# Side-chain swaps in a minibinder for the ATP synthase epsilon chain

The target is the ATP synthase epsilon chain from a Parcubacteria group bacterium.

Target sequence: MKIHFEITTPERQFVKDEVDSVTAMTQVGELTILNNHIPLVVPVAPGEVRVKKDGEELYFAVAGGFLEVRRELKGEPHDTRATILADSAVRVEEIEEVEAEQARQRAKKAMEEYKTTDSEKFAEATAAFERALSQLHVARRRKARGQTGIQQE

Starting binder sequence: RRARFRIRFRGVSPRVARELRSALRLAARLVRARGLSPEELARLVLRSYRREIPPDSVTFEQVADAIERLA

Predicted starting complex, target first:
């Protein structure tokens, strides 16, 4: 059974979708919200928010905020709504893509620096460049998979 | 806003006071940036900390007013 899930920050609405579960860190431990969860409102600790949808897991990093769980009283099969209001949020796959691109650029710069001056460091930079390309490819594929049904901005 | 404003929560620990101040700042940003209701956010803040705020520490109206003034 699905729940209605959203993440909102002052900058934008990050997520608004129907998902299978949401797991967030609170001051008393991890809390997982499924359909038919009791209503609650708790602070959310800075950390990871894990979302399951249709066999996929999506990860968000939030900087703290609130989790509100409400139940709609209209007799709907999917009557649970979980809302996270956060200071900031980011999808982890977006972080991974940015980091891989930065690693690629650093490695490329090192390759240019050592190409004629240090063959051992050039080889190391070339290996780092190939690793970053592989990481970038993976991050882009994962980002593309995670966008169906999840709103951003 | 010209006026400096700080709501006081009576009977809360220093940790809780810091968290509540941060919560009010987030609420104010949400009012300003997203147009959310100060009253709804005040209700959310008070419910989130209901076990750590003594019953006579603040009123709902004081918290809602604080959020609105901070926005």
């Amino acid at each position: 059974m699905k729940i209605h899930f959203e993440i909102t920050t002052p900058e934008r609405q990050f997520v608004k979708d129907e998902v299978d579960s949401v797991t967030a860190m609170t001051q008393v431990g991890e809390l997982t919200i499924l359909n038919n969860h009791i209503p609650l409102v708790v602070p959310v600790a800075p950390g990871e928010v894990r979302v399951k949808k249709d066999g996929e897991e999506l990860y968000f990093a939030v900087a703290g905020g609130f989790l509100e769980v409400r139940r709609e009283l209209k007799g709907e099969p999917h009557d649970t709504r979980a809302t996270i209001l956060a200071d900031s949020a980011v999808r982890v796959e977006e972080i991974e893509e940015v980091e891989a691109e930065q690693a690629r650029q650093r490695a490329k710069k090192a390759m240019e620096e050592y190409k004629t001056t240090d063959s051992e460091k050039f080889a190391e930079a070339t290996a780092a460049f190939e690793r970053a390309l592989s990481q970038l490819h993976v991050a882009r594929r994962r980002k593309a998979r995670g966008q169906t049904g999840i709103q951003q901005e | 806003r010209r006026a400096r404003f700080r709501i006081r929560f009576r009977g809360v620990s220093p940790r809780v006071a810091r968290e509540l101040r941060s919560a009010l700042r987030l609420a104010a940003r949400l009012v300003r940036a997203r147009g959310l209701s100060p009253e709804e956010l005040a209700r959310l803040v008070l419910r989130s900390y209901r076990r750590e705020i003594p019953p006579d520490s603040v009123t709902f109206e004081q918290v809602a007013d604080a959020i609105e003034r901070l926005a």

Every structure and every outcome described here is a computational prediction; none comes from a binding assay.

## The loop and helix 2, near target residues F66 and L85

Trial 1 makes two swaps in the starting binder, L to M at position 36 and L to I at position 44. L36 lies in the loop between the first two helices and only grazes the target's L85. L44, on helix 2, rests against the target's V41 and F66. The interaction between the target and this double variant is predicted to benefit, and both swaps are carried into the baseline. In the model, M36 now packs fully on L85, and I44 keeps its two contacts while adding the target's E68. The binder's E40 also comes close to E68, a pairing of like charges that does not prevent the gain. Fuller nonpolar contact is a likely reason, though the trial cannot divide the credit between the two swaps.

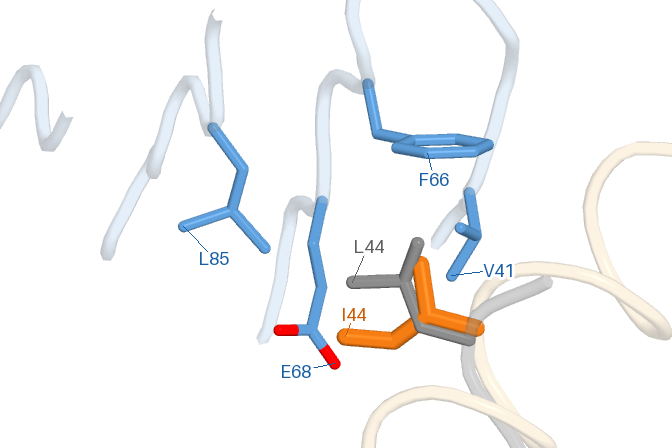
L to I at position 44, with the old side chain in gray, the new one in orange and the target's V41, F66, E68 and L85 in blue. Throughout, dashed lines are the polar contacts of just the one model drawn; the text counts only contacts that most of the models share.

## Helix 1, along target residues P10, D87 and Q27

Trial 2 places P at position 29 in place of R. In the baseline, R29 sits on helix 1, where it lies against the target's P10 and forms a salt bridge with the target's D87. With R to P at position 29, the binder likely ranks far below the baseline, which stays as it was. The model offers no pose firm enough to read new contacts from. Proline fits poorly within a helix, so a disturbed helix 1 is a plausible cause, alongside the loss of the charged side chain.

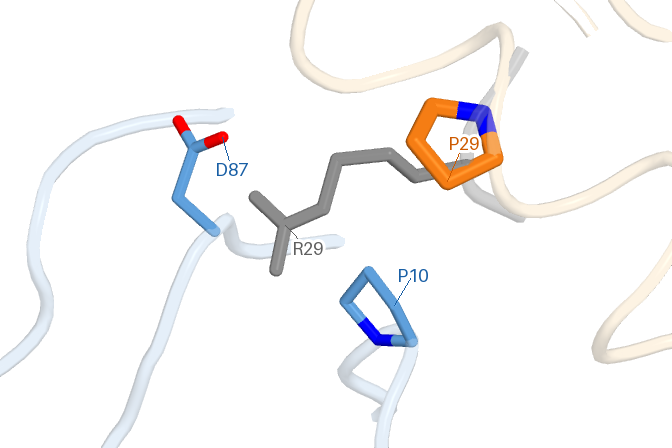
R to P at position 29, laid onto the earlier design's pose, with the target's P10 and D87.

Trial 3 turns to position 15, also on helix 1, and swaps R to Y. R15 has no steady contact with the target. Provided Y15 is present, the binder's hold on the target is expected to stay about the same, and the baseline is unchanged. The new aromatic ring makes only a glancing contact with the target's Q27. So slight a touch probably adds little.

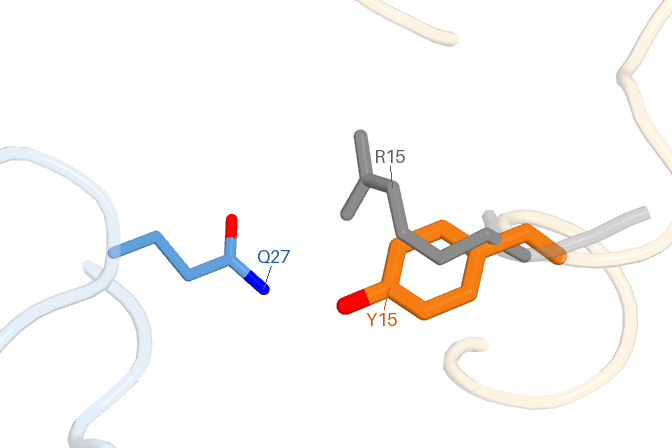
R to Y at position 15, with the target's Q27.

Trial 4 combines R to K at position 15 with L to F at position 26. R15 is again a residue without a steady partner, while L26, on helix 1, packs against the target's P10, F66, A86 and D87. Introduced together, the two swaps give a predicted affinity that is severely compromised, and neither is kept. No reliable pose emerges, so the fate of those four contacts cannot be read. K keeps the positive charge of R at a position with little contact, which makes F26 the likelier source of trouble, but this pair alone does not settle it.

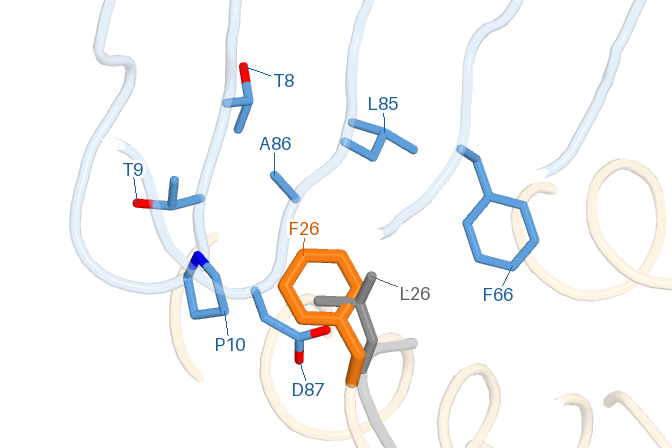
L to F at position 26, laid onto the earlier design's pose, with the target's T8, T9, P10, F66, L85, A86 and D87.

## Both helices, from target residue L85 to P43

Trial 5 shortens a side chain on helix 2, L to V at position 41. L41 makes light contact with the target's L85. The interaction between the target and the V41 variant is predicted to be essentially unaffected, and the baseline keeps L41. V41 no longer holds any steady contact with the target. The contact it gives up is marginal to begin with, which probably explains why so little changes.

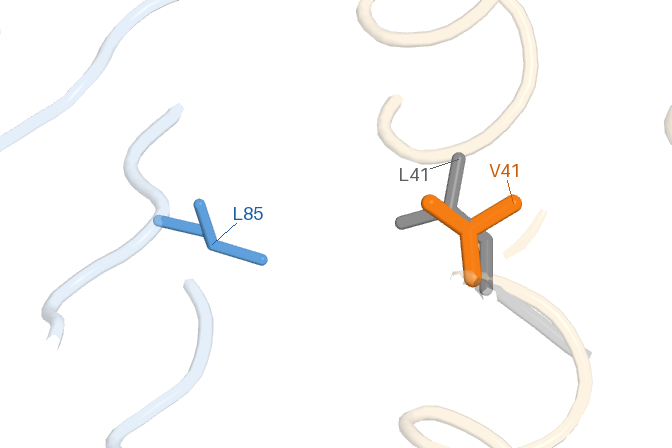
L to V at position 41, with the target's L85.

Trial 6 pairs L to V at position 30 with S to A at position 48. L30, on helix 1, packs on the target's T9, P10 and L85. S48, on helix 2, sits against the target's V42, P43 and F66. With both swaps, the binder likely ranks far below the baseline, and neither is carried forward. V30 is left with a faint touch on P10, and the binder's M36 loses its packing on L85. A48, by contrast, keeps all the contacts of S48 and adds the target's V41. The smaller V probably fills the space beside P10 and L85 less well, although the pair does not isolate its effect.

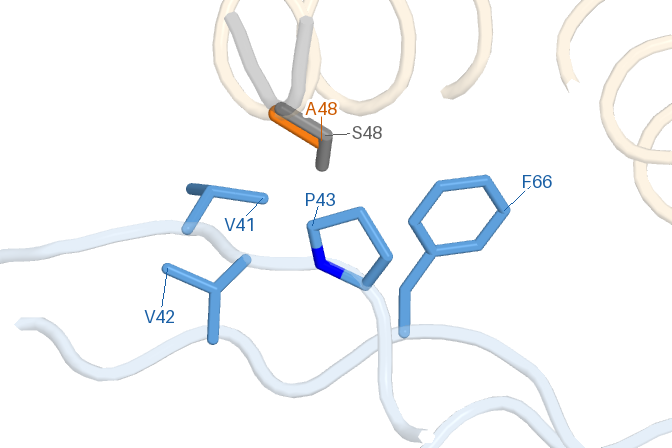
S to A at position 48, with the target's V41, V42, P43 and F66.

Trial 7 tests L to F at position 26 by itself. L26 still packs on the target's P10, F66, A86 and D87. Provided F26 is present, the binder's hold on the target is predicted to loosen greatly, so L26 stays. Once more there is no dependable pose. With no other swap present, the predicted loss belongs to F26, which suggests that this part of the interface has no room for a bulky aromatic ring.

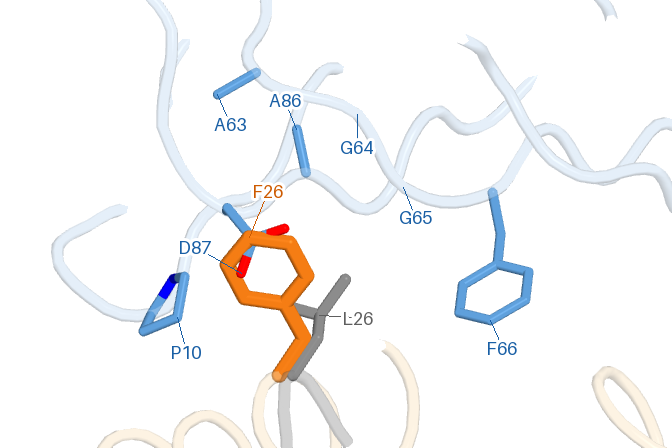
L to F at position 26, laid onto the earlier design's pose, with the target's P10, A63, G64, G65, F66, A86 and D87.

Trial 8 swaps R to S at position 34, near the end of helix 1. R34 lies along the target's P10 and R12. Introduced into the binder, S34 gives a predicted affinity that is badly compromised, and R34 remains in the baseline. The modelled complex is too uncertain to show what S34 touches. S is much shorter than R and has no charge, so it probably cannot cover the same surface.

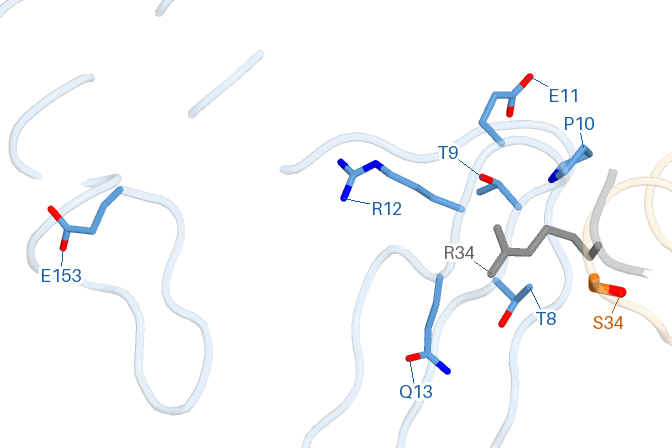
R to S at position 34, with the target's T8, T9, P10, E11, R12, Q13 and E153.

## Helix 2 and the middle of helix 1, around target residues V41, P43 and F66

Trial 9 introduces two aromatic residues, A to F at position 23 and R to Y at position 47. A23, on helix 1, packs on the target's F66, and R47, on helix 2, packs on the target's V41. The interaction between the target and this double variant is predicted to suffer badly, and both swaps are dropped. F23 does reach more of the target, touching P43, G65 and F66, and Y47 stays on V41. However, the binder's L26 loses its contact with F66. The larger ring at position 23 may crowd out its neighbor, but the two swaps are never separated.

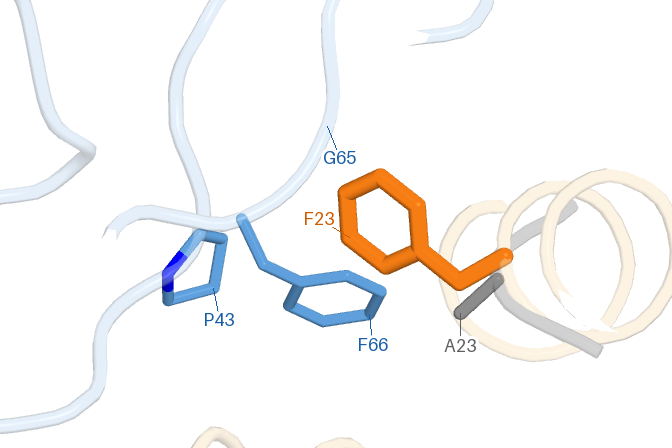
A to F at position 23, with the target's P43, G65 and F66.

Trial 10 swaps S to Y at position 48. S48 packs on the target's V42, P43 and F66. With Y48, the binder likely ranks below the baseline, and S48 is retained. Y48 covers V41, V42 and P43 but leaves F66. The binder's L26 and I44 also come away from F66, and its Y49 comes away from P43; the one gain elsewhere is R34 against the target's T9. The likely reason is bulk, with a large side chain here costing its neighbors their contacts.

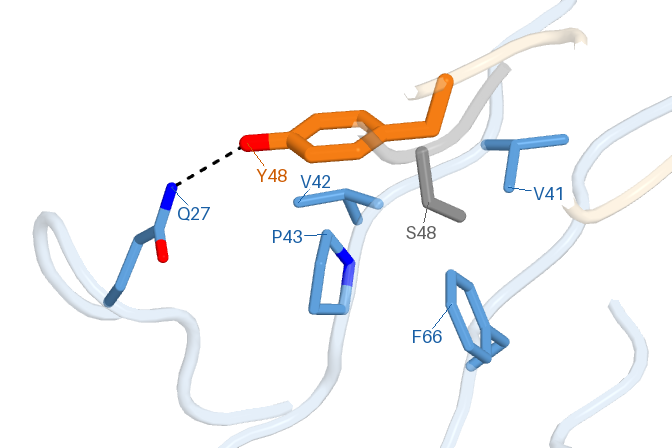
S to Y at position 48, with the target's Q27, V41, V42, P43 and F66.

Trial 11 makes a smaller change at the same position, S to A at position 48, now without any partner. S48 has the same three neighbors on the target, V42, P43 and F66. Provided A48 is present, the binder's hold on the target is predicted to tighten, and this swap joins the baseline. A48 touches all three and V41 as well. A small nonpolar side chain probably suits this largely nonpolar patch better than the hydroxyl of S. The result also shifts suspicion for the sixth trial's loss toward V30.

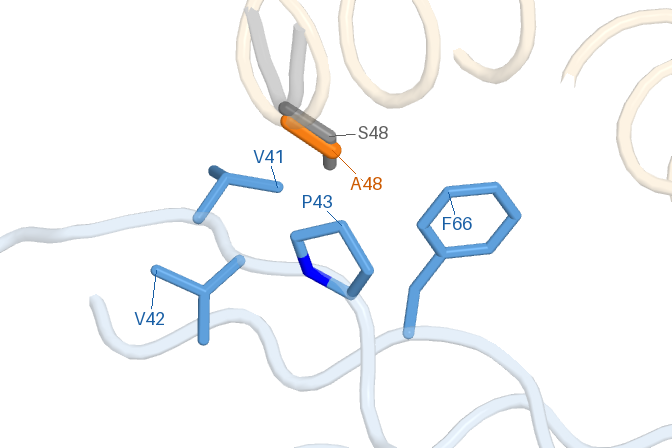
S to A at position 48, with the target's V41, V42, P43 and F66.

Trial 12 returns to helix 1 with E to A at position 19. E19 forms a hydrogen bond with the target's Q27. Introduced into the binder, A19 gives an affinity that is predicted to be conserved, and E19 stays in the baseline. A19 has no steady contact with the target, so the hydrogen bond is gone. It probably contributes little overall, as polar groups at an interface also give up contact with water.

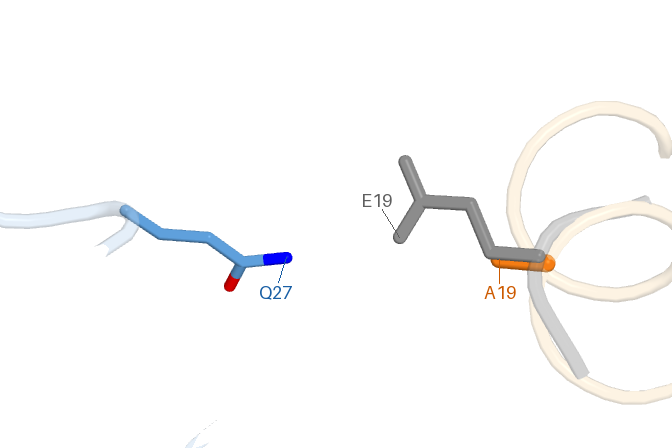
E to A at position 19, with the target's Q27.

Trial 13 enlarges position 48 again, this time A to M. A48 packs on the target's V41, V42, P43 and F66. The interaction between the target and the M48 variant is predicted to suffer, and A48 is kept. M48 touches the same four residues, but the binder's Y49 loses its contact with F66. M is nonpolar like A, so size is the likelier problem, in line with the result for Y48.

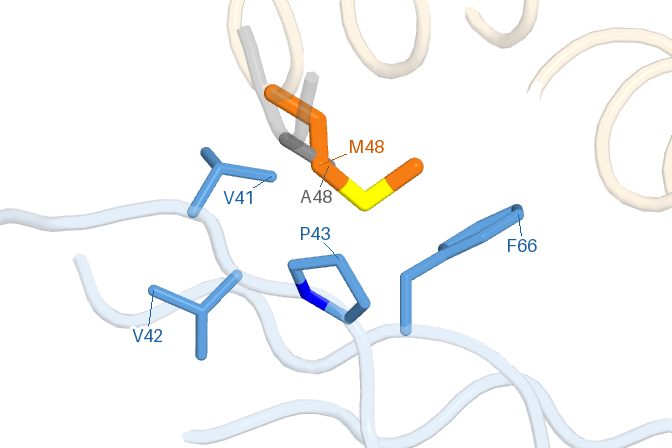
A to M at position 48, with the target's V41, V42, P43 and F66.

Trial 14 swaps L to F at position 41 on helix 2. L41 only brushes the target's L85. With F41, the binder likely ranks below the baseline, and L41 stays. F41 packs on both F66 and L85, so it makes more contact than L41 does. The contacts therefore do not explain the predicted loss.

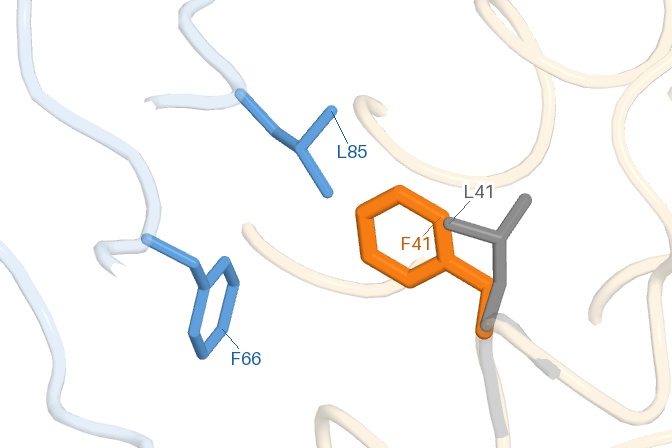
L to F at position 41, with the target's F66 and L85.

## Helix 1 and the loop, around target residues P10 and L85

Trial 15 combines L to D at position 26 with M to F at position 36. L26 packs on the target's P10, F66, A86 and D87, while M36, in the loop, packs on the target's L85. Provided both swaps are present, the binder's hold on the target is predicted to loosen greatly, and neither is kept. No trustworthy pose is available. D26 would set a negative charge among nonpolar neighbors and near the target's own D87, a likely cause, though the part played by F36 remains unknown.

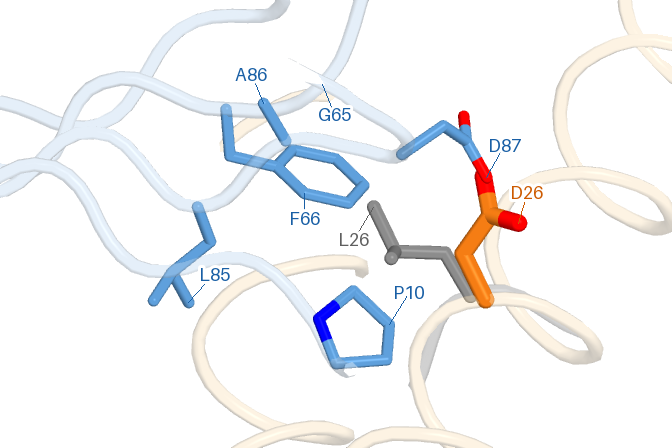
L to D at position 26, laid onto the earlier design's pose, with the target's P10, G65, F66, L85, A86 and D87.

Trial 16 makes two swaps on helix 1, L to F at position 30 and A to R at position 33. L30 packs on the target's T9, P10 and L85, and A33 packs on P10. Introduced together, they give a predicted affinity that is improved, and both enter the baseline. F30 holds the three earlier contacts and adds the target's T8, while R33 stays on P10. Elsewhere, the binder's I44 loses E68 and its Y49 loses F66. The broader nonpolar surface of F30 is a plausible source of the gain, but R33 may share in it.

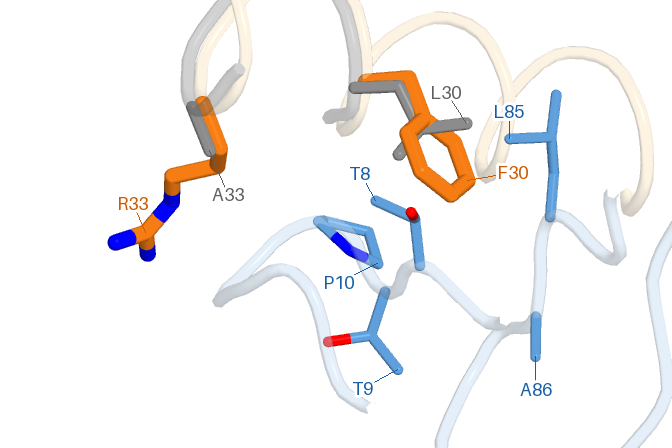
L to F at position 30 and A to R at position 33, with the target's T8, T9, P10, L85 and A86.

Trial 17 swaps R to L at position 29. R29 packs on the target's P10 and forms salt bridges with the target's E11 and D87. The interaction between the target and the L29 variant is predicted to be about as good as before, and the baseline keeps R29. L29 still packs on P10, but both salt bridges disappear and the binder's L26 loses its contact with P10. Nonpolar packing probably makes up for the lost charge pairs. It also suggests that P29 fails mainly through its effect on the helix.

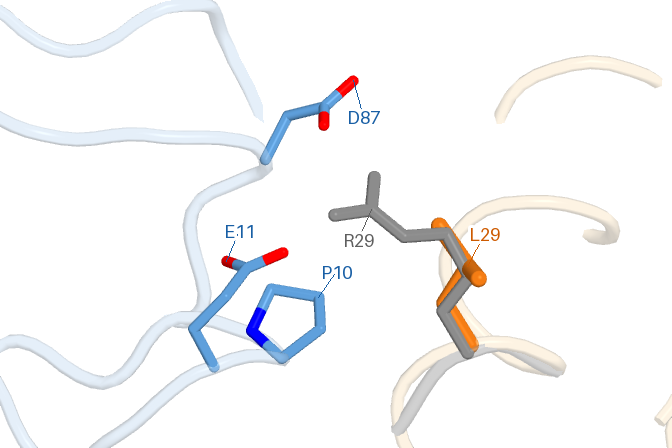
R to L at position 29, with the target's P10, E11 and D87.

## The resulting design and what this target wants

The overall best design is the baseline after the sixteenth trial. It carries F30, R33, M36, I44 and A48, and is predicted to rank far better than the starting binder.

Final binder sequence: RRARFRIRFRGVSPRVARELRSALRLAARFVRRRGMSPEELARIVLRAYRREIPPDSVTFEQVADAIERLA

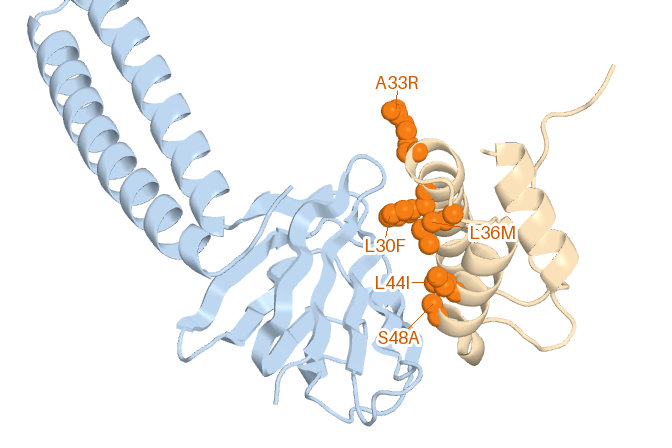
The whole final complex, with the target in pale blue, the binder in pale orange and the side chains that differ from the start as orange spheres.

The predictions favor a binder that lays two helices over a mostly nonpolar surface centered on the target's P10 and F66. On helix 1, position 26 calls for L: F alone is predicted to be very damaging, and D fares as badly in a pair. Position 30 appears to want a large nonpolar side chain, since V does poorly and F does well, though each is tested with a partner. Position 34 favors the long, charged R over S. Position 29 accepts R or L but not P, so its salt bridges look dispensable while its helix does not. R at position 33 is compatible with a better design, but its own share is unproven.

On helix 2, position 48 needs a small side chain, with A preferred to S and both M and Y predicted to be worse. Position 41 tolerates V but not F. I44 and the loop's M36 arrive together in an improved design, so their separate value is open. Positions 15 and 19 seem free to vary, at least among the swaps tried alone. The main things to avoid are proline within helix 1, extra bulk at positions 26, 41 and 48, and a negative charge at position 26. Aromatic residues at positions 23 and 47 also call for caution, as they are predicted to do badly together. More contact is not a sufficient guide, because F41 gains contacts and still ranks lower.